The target is an OmpR/PhoB-type domain-containing protein from an Erysipelotrichaceae bacterium.

Target sequence: MEINMKLHLNKETRTVTSNGKSSRLTPIEYDILSYLMKHEDEVKSPEEIYQNVWKDDPFDCHLVISVHMRHIREKIEINPSRPQLIRVLRGKGYRFRESE

Starting minibinder sequence: NDEDERQEEAKKLISMMEQLAKAAENGEQSRPTMLKAMKALRKQIKEFLKTNPDEDDVYVEELKEYLDAAEESIEDMEQ

Co-folded model of the target and the binder:
């Protein structure tokens, strides 16, 4: 039985706390996760994520975003291979949803 | 066992994708070089999924996402 606990981001340390476990995020990982959490339940395309986080025109962003997303999931998901918080909607993008 | 061998192959493909993404993010490789490497990796992932279609495999879903990302990136680079 798993208890669904809310994520807590610490901006000063770039640390995410989930299920009592704290993990340090790279600056990019923090910015991506923070962006998605501010837009909970909204589907964000890799291009939107890239442009918001890198502040630059997207280039090869699908690959770059997918790898960073996997690293974030390893730090916040109970099972990164079957994510519950950050889900992909194929052909559209990524969505953060924490609540039931 | 066969599950362990499949998982090790999947991990190798994941690591290769991550290395390629890092090179792309840092802008350290030419576009032709990146495109060639991406196409080679796409081919390897497709072959792995074709011969290992186990829906319960831990890494299969991750590789499907990476394959989708590779396809989109190749499409963008070829425009």

All structures and binding effects described here are computed predictions rather than measurements.

## Variant 1: E61F

E61F, in the binder's third helix, is predicted to strengthen binding. Glu61 only grazes target Ser81, whereas Phe61 rests against both Ser81 and Pro83. Aromatic rings stack well on proline, which probably outweighs the loss of binder Glu62's hydrogen bond to target Ser81. This variant becomes the baseline.

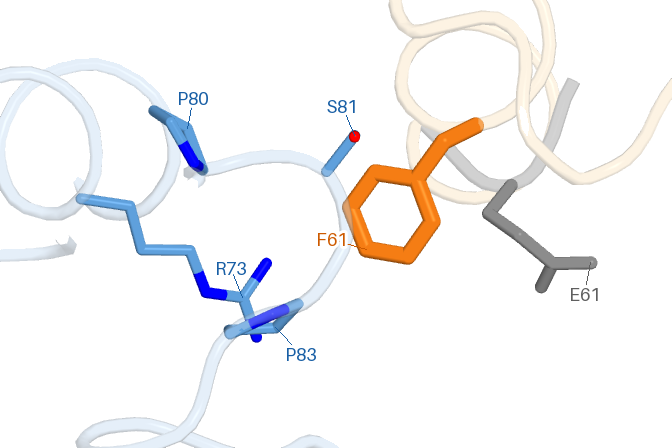
E61F beside target Ser81 and Pro83, with the old side chain gray, the new one orange and target residues blue. In every panel, a dashed line is a polar contact in that particular model; the discussion ignores those that don't recur across predictions.

## Variant 2: V58H

With V58H, predicted affinity is essentially unchanged. Val58, also in the third helix, leans on target Ser81, and histidine hardly reaches it. That contact seems to contribute little, and the baseline keeps valine.

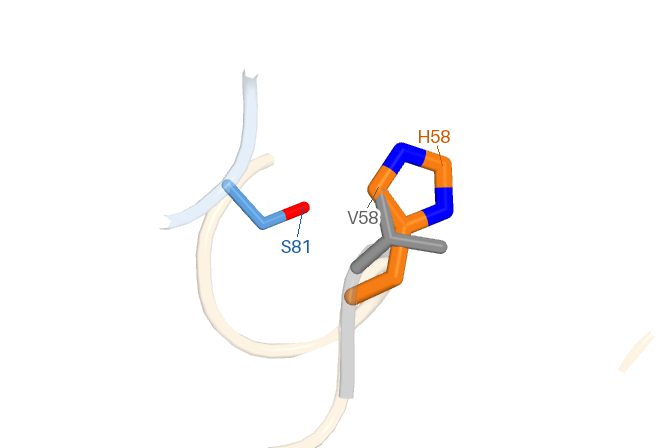
V58H near target Ser81.

## Variant 3: I14A, E65L, A69G

Together, I14A, E65L and A69G are computed to be strongly unfavorable. Ala14, in the first helix, gives up a faint contact with target Arg70. Leu65 trades a salt bridge to target Arg73 for nonpolar contact with Val88. Gly69 forms a backbone hydrogen bond with target Leu63 but lacks the methyl group that sat against His62 and Leu63, and glycine tends to destabilize helices. Any of these could contribute, and none is kept.

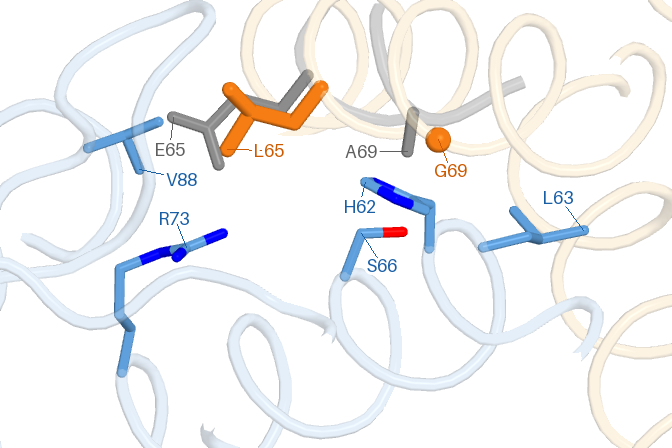
E65L and A69G with target His62, Leu63, Arg73 and Val88.

## Variant 4: A24M, D56N, E65P

Predicted affinity is lower with A24M, D56N and E65P. Met24 reaches target Asp60, while Asn56, in a binder loop, loses a marginal contact with target Ser81. Pro65 cannot form the salt bridge to target Arg73 and may distort the third helix, which would fit binder Phe61 losing contact with target Pro83. The baseline stands.

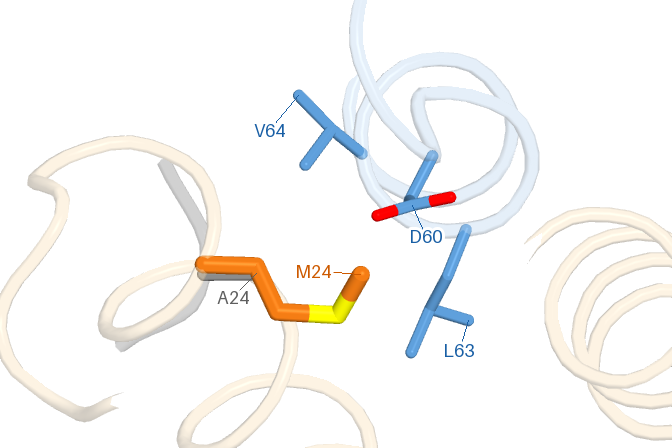
A24M near target Asp60, Leu63 and Val64.

## Variant 5: Y66W

Y66W is predicted to weaken binding sharply. Tyr66, in the third helix, lies against Leu63, Ser66, Val67 and Arg70 of a target helix. Tryptophan keeps most of this but loses Ser66, and binder Ser73 no longer hydrogen bonds to the target Leu63 backbone. The larger ring may be too bulky to let the helices sit closely, so tyrosine stays.

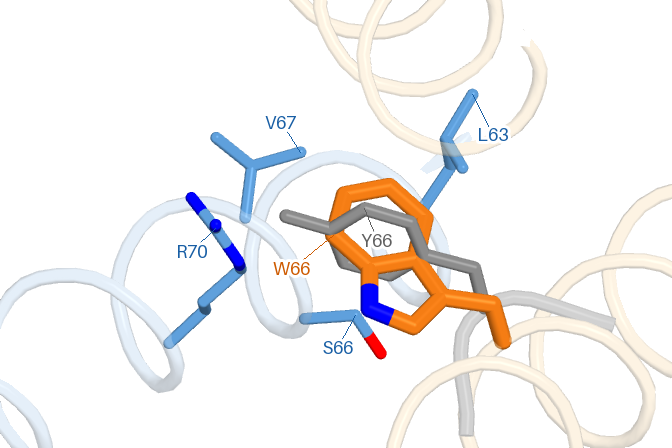
Y66W against target Leu63, Ser66, Val67 and Arg70.

## Variant 6: V58I

V58I is predicted to be harmless but no help. Isoleucine keeps the contact with target Ser81 and extends to Pro80, yet extra nonpolar surface at this spot appears to be worth little. The baseline is unchanged.

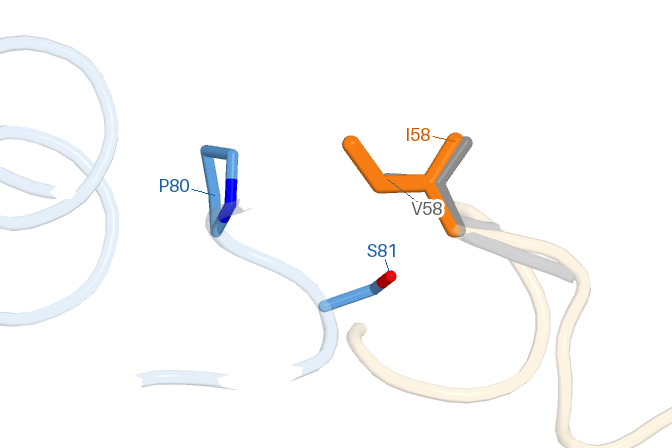
V58I beside target Pro80 and Ser81.

## Variant 7: E25N

Predicted affinity is much lower for E25N. Glu25, in the first helix, touches target Trp54 and Val64 and hydrogen bonds to His68. Asparagine retains only Val64, suggesting that glutamate's reach, and perhaps its charge, is needed here. The mutation is dropped.

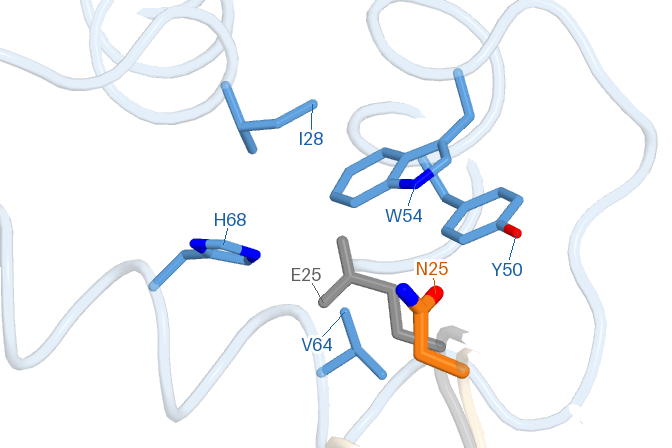
E25N among target Trp54, Val64 and His68.

## Variant 8: E25L, A69M, S73N

The combination of E25L, A69M and S73N is predicted to be very harmful. The complex has no reliable modelled arrangement, so new contacts cannot be described. In the baseline, Glu25 hydrogen bonds to target His68, Ala69 fits against target His62 and Leu63, and Ser73 hydrogen bonds to target Asp60 and the Leu63 backbone. Leucine cannot replace the His68 bond and methionine may crowd its site, but the effects are inseparable. None is adopted.

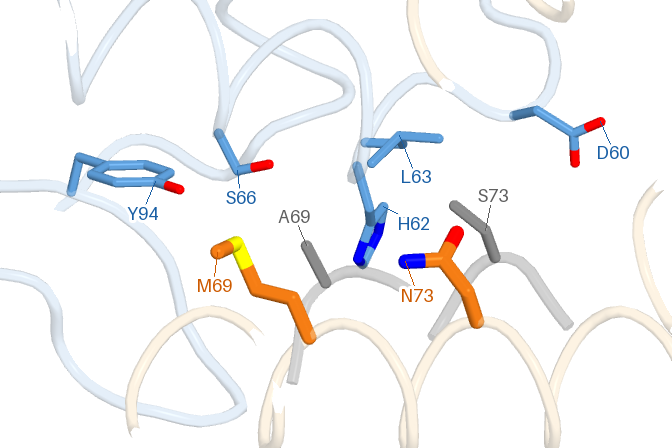
A69M and S73N near target Asp60, His62 and Leu63.

## Variant 9: D56E, V58Y, E65Q

D56E, V58Y and E65Q leave predicted affinity about where it was. Glu56 gains a salt bridge to target Arg82, and Tyr58 hydrogen bonds to target Arg70 and Glu74. Gln65 loses the bridge to target Arg73, and binder Glu62 switches to that arginine from Arg70. Gains and losses may cancel, and the baseline is retained.

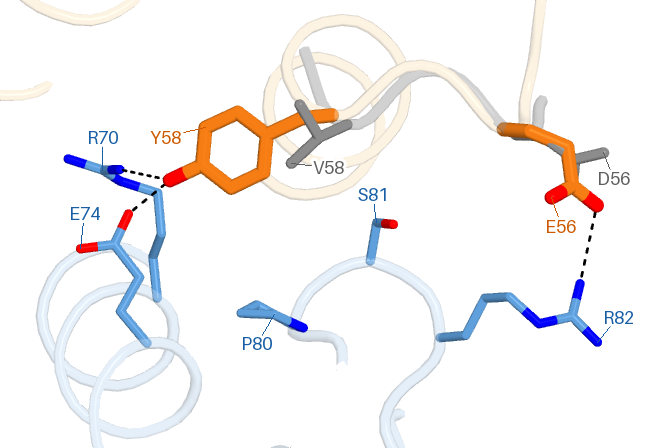
V58Y and D56E with target Arg70, Glu74, Ser81 and Arg82.

## Variant 10: F61M

F61M is computed to be unfavorable. Methionine contacts target Ser81 and Arg82 but leaves Pro83. A flexible chain seems a poor substitute for a flat ring on that proline, so Phe61 remains.

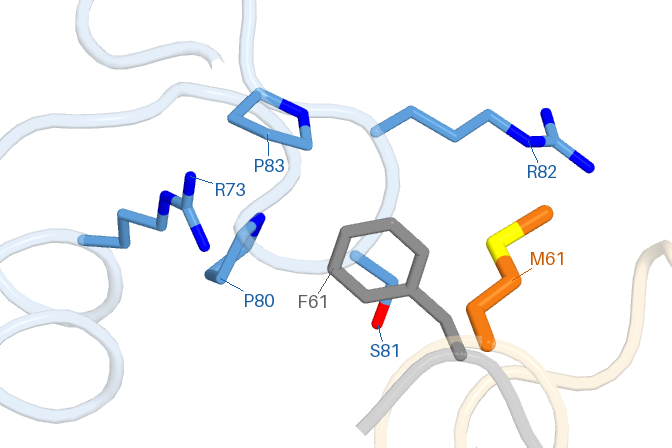
F61M beside target Ser81, Arg82 and Pro83.

## Variant 11: E25D, R31Y, D68S

Introducing E25D, R31Y and D68S is predicted to weaken binding greatly. Asp25 hydrogen bonds to target Tyr50 and Trp54 but loses His68. Tyr31, in the second helix, touches target Phe59 as arginine did, and Ser68 gives up a salt bridge to target Arg90. Losing His68 echoes E25N and hints that charge alone is insufficient at position 25, though the other mutations may share responsibility. All are discarded.

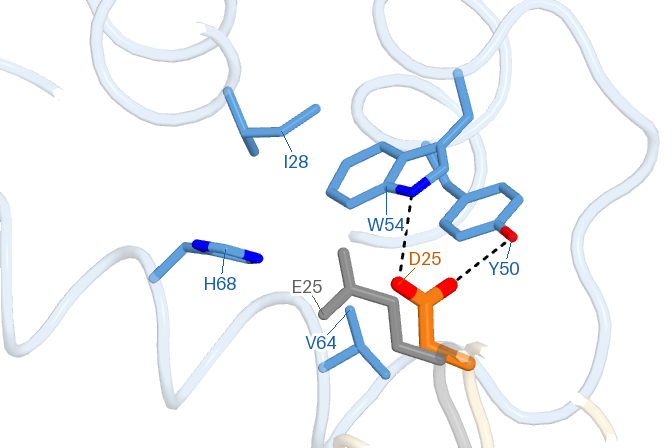
E25D among target Tyr50, Trp54, Val64 and His68.

## Variant 12: V58F, E65R, Y66F

With V58F, E65R and Y66F, predicted affinity is far lower. Phe58 still meets target Ser81. Arg65 replaces the salt bridge to target Arg73 with a positive charge that probably repels it. Phe66 loses target Leu63 and, as with Y66W, binder Ser73's bond to the Leu63 backbone disappears. Positions 65 and 66 are both plausible causes, and the baseline stays.

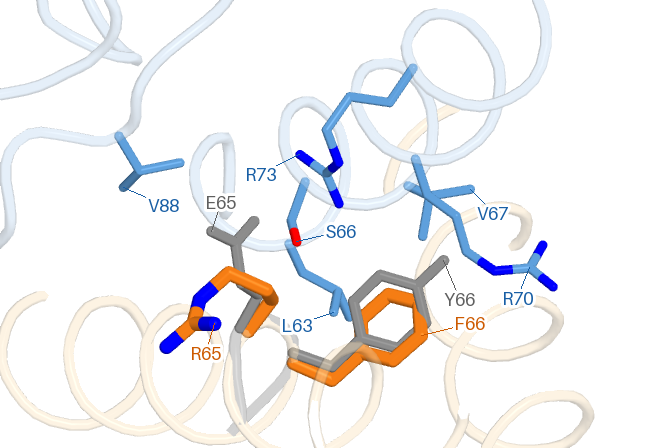
Y66F and E65R with target Leu63, Val67, Arg70 and Arg73.

## Variant 13: F61L

F61L is predicted to be harmful. Like methionine, leucine touches target Ser81 and Arg82 and misses Pro83. The repeated pattern suggests that this loop prefers an aromatic ring to an aliphatic chain. Phenylalanine is kept.

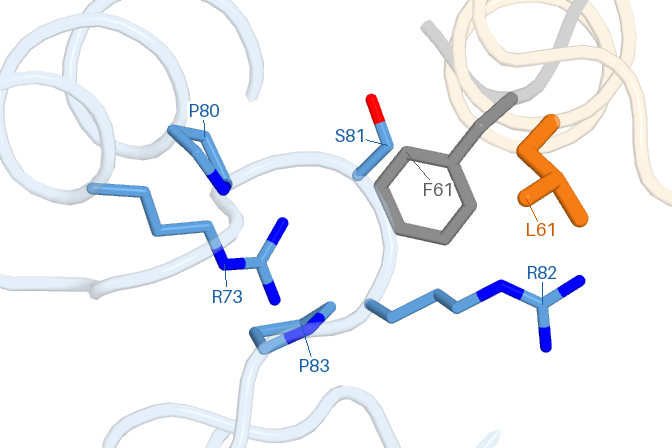
F61L beside target Ser81, Arg82 and Pro83.

## Variant 14: I14E

For I14E, predicted affinity is lower. Isoleucine only brushes target Arg70, whereas glutamate forms a salt bridge with it. However, binder Ala69 loses contact with target Leu63, and binder Ser73 loses its bond to that residue's backbone. The new pairing may shift the binder away from more valuable contacts, and it is not carried forward.

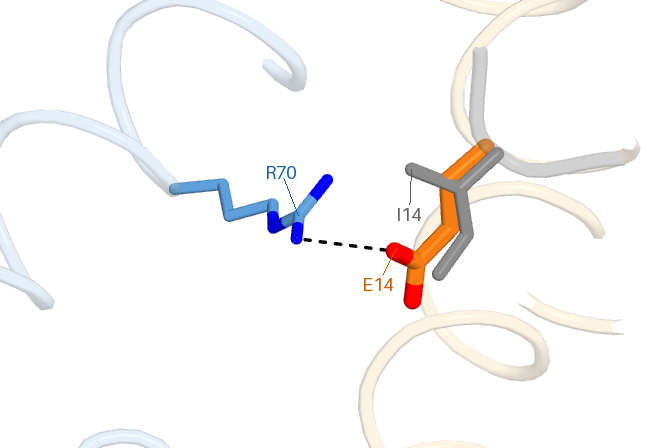
I14E next to target Arg70.

## Variant 15: S73D

S73D is predicted to strengthen binding substantially. Ser73, late in the third helix, hydrogen bonds to target Asp60 and the Leu63 backbone. Aspartate nestles against Asp60 and His62 and hydrogen bonds to the backbone of Cys61, His62 and Leu63, as well as to the His62 side chain.

These residues lie at the start of a target helix, where exposed backbone NH groups suit a carboxylate, so Asp73 probably caps that helix. Binder Arg31 also exchanges its contact with target Phe59 for a salt bridge to Asp60. This variant is the new baseline.

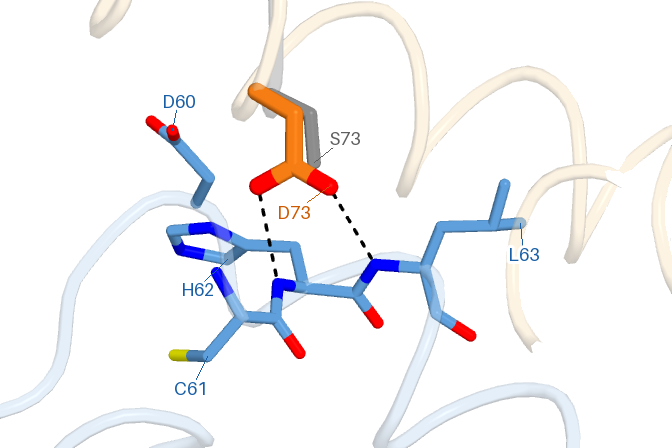
S73D with target Asp60, Cys61, His62 and Leu63.

## Variant 16: A21R, M38I, V58L

A21R, M38I and V58L are jointly computed to be unfavorable. Arg21 keeps alanine's contacts with target Leu63, Val64 and Val67 and adds His68. Ile38 preserves contact with target Leu63, while Leu58 loses Ser81. Binder Tyr66 and Ala69 both lose target Leu63, possibly because the bulky arginine wedges the surfaces apart, though its effect is not isolated. The baseline holds.

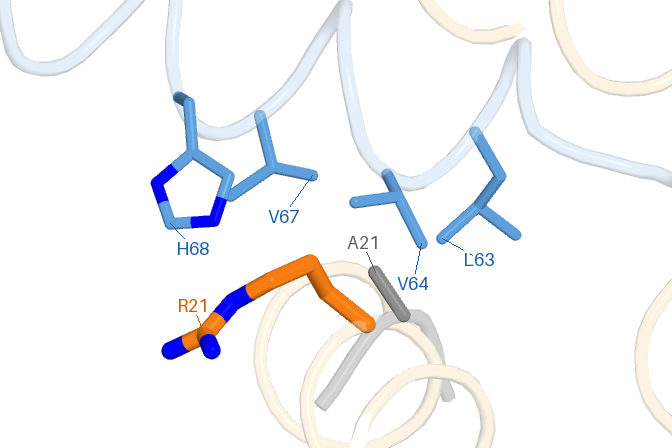
A21R against target Leu63, Val64, Val67 and His68.

## Variant 17: I14R, A24V, V58G

Taken together, I14R, A24V and V58G are predicted to be helpful. Arg14 lies against target Arg70 despite their like charges, Val24 firms up a weak contact with target Val64, and Gly58 keeps only a trace of contact with target Ser81. Binder Tyr66 gains a hydrogen bond to target Arg70 and binder Glu65 meets target Val88, while binder Glu18 and Asp56 lose polar links to target His71 and Arg82, respectively. The contacts do not single out a cause. All three mutations enter the baseline.

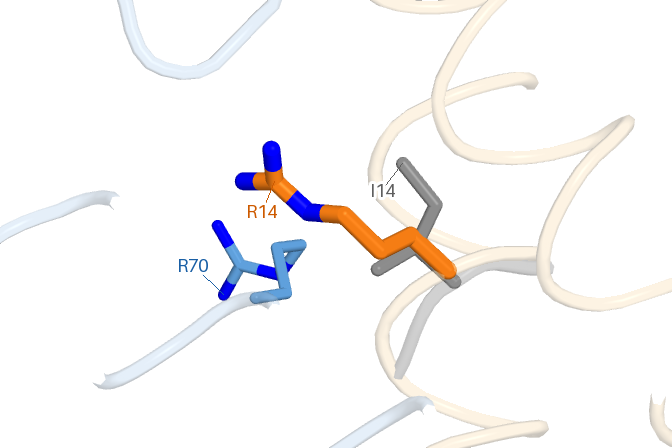
I14R next to target Arg70.

## Variant 18: N1S

N1S is computed to be neutral. Neither residue at the binder's N-terminus makes lasting contact with the target, and Asn1 stays.

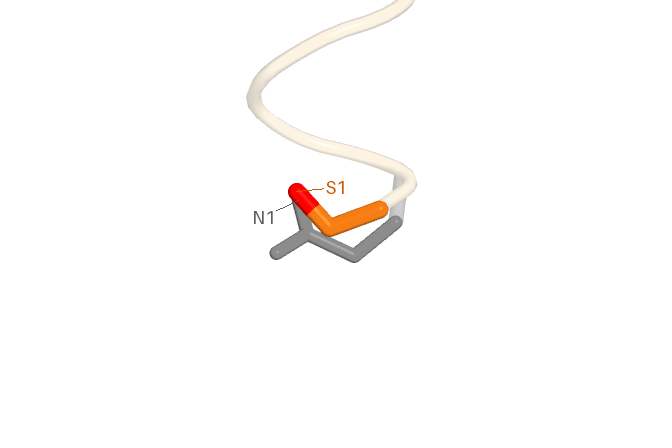
N1S, with no target residue close enough to be drawn.

## Variant 19: E47G

Predicted affinity hardly moves with E47G. This second-helix position has no stable target contact with either residue. Binder Asp56 regains its salt bridge to target Arg82 without evident benefit, and the mutation is not kept.

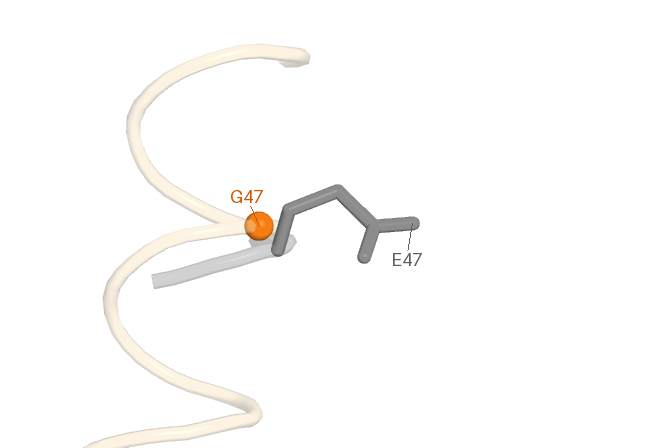
E47G, with no target residue near enough to be shown.

## The resulting design

The best design is variant 17, carrying I14R, A24V, V58G, E61F and S73D. Its predicted affinity is much higher than that of the starting design, and its interface is modelled with confidence.

Final sequence: NDEDERQEEAKKLRSMMEQLAKAVENGEQSRPTMLKAMKALRKQIKEFLKTNPDEDDGYVFELKEYLDAAEEDIEDMEQ

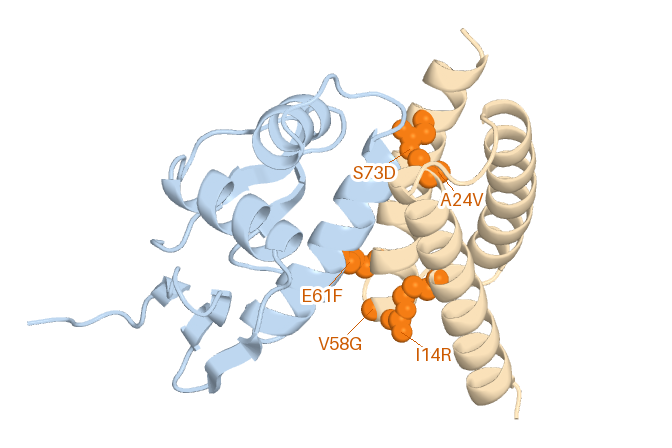
The final complex, with the target pale blue, the binder pale orange and side chains that differ from the start as orange spheres.

## What the predictions favor

The predictions favor a binder whose first and third helices cover the target helix bearing Leu63, Val64, Val67 and Arg70. Single mutations give the clearest support to four binder positions. Position 73 favors aspartate, facing the backbone of target residues 61 to 63. Position 66 favors tyrosine, spanning target Leu63 to Arg70. Position 25 favors glutamate, long enough to reach target His68, and position 61 favors phenylalanine against target Pro83.

Combined mutations suggest, less firmly, keeping alanine at binder positions 21 and 69 near target Leu63, and acidic residues at 65 and 68 opposite target Arg73 and Arg90. Binder Arg14, Val24 and Gly58 are supported only as a set. Positions 1, 47 and 58 appear tolerant.

The predictions argue against a shorter side chain at binder position 25, tryptophan at 66, methionine or leucine at 61, and glutamate at 14, and probably against proline or glycine in the middle of the third helix. An added salt bridge or larger side chain seems a poor trade when it costs the close fit around target Leu63.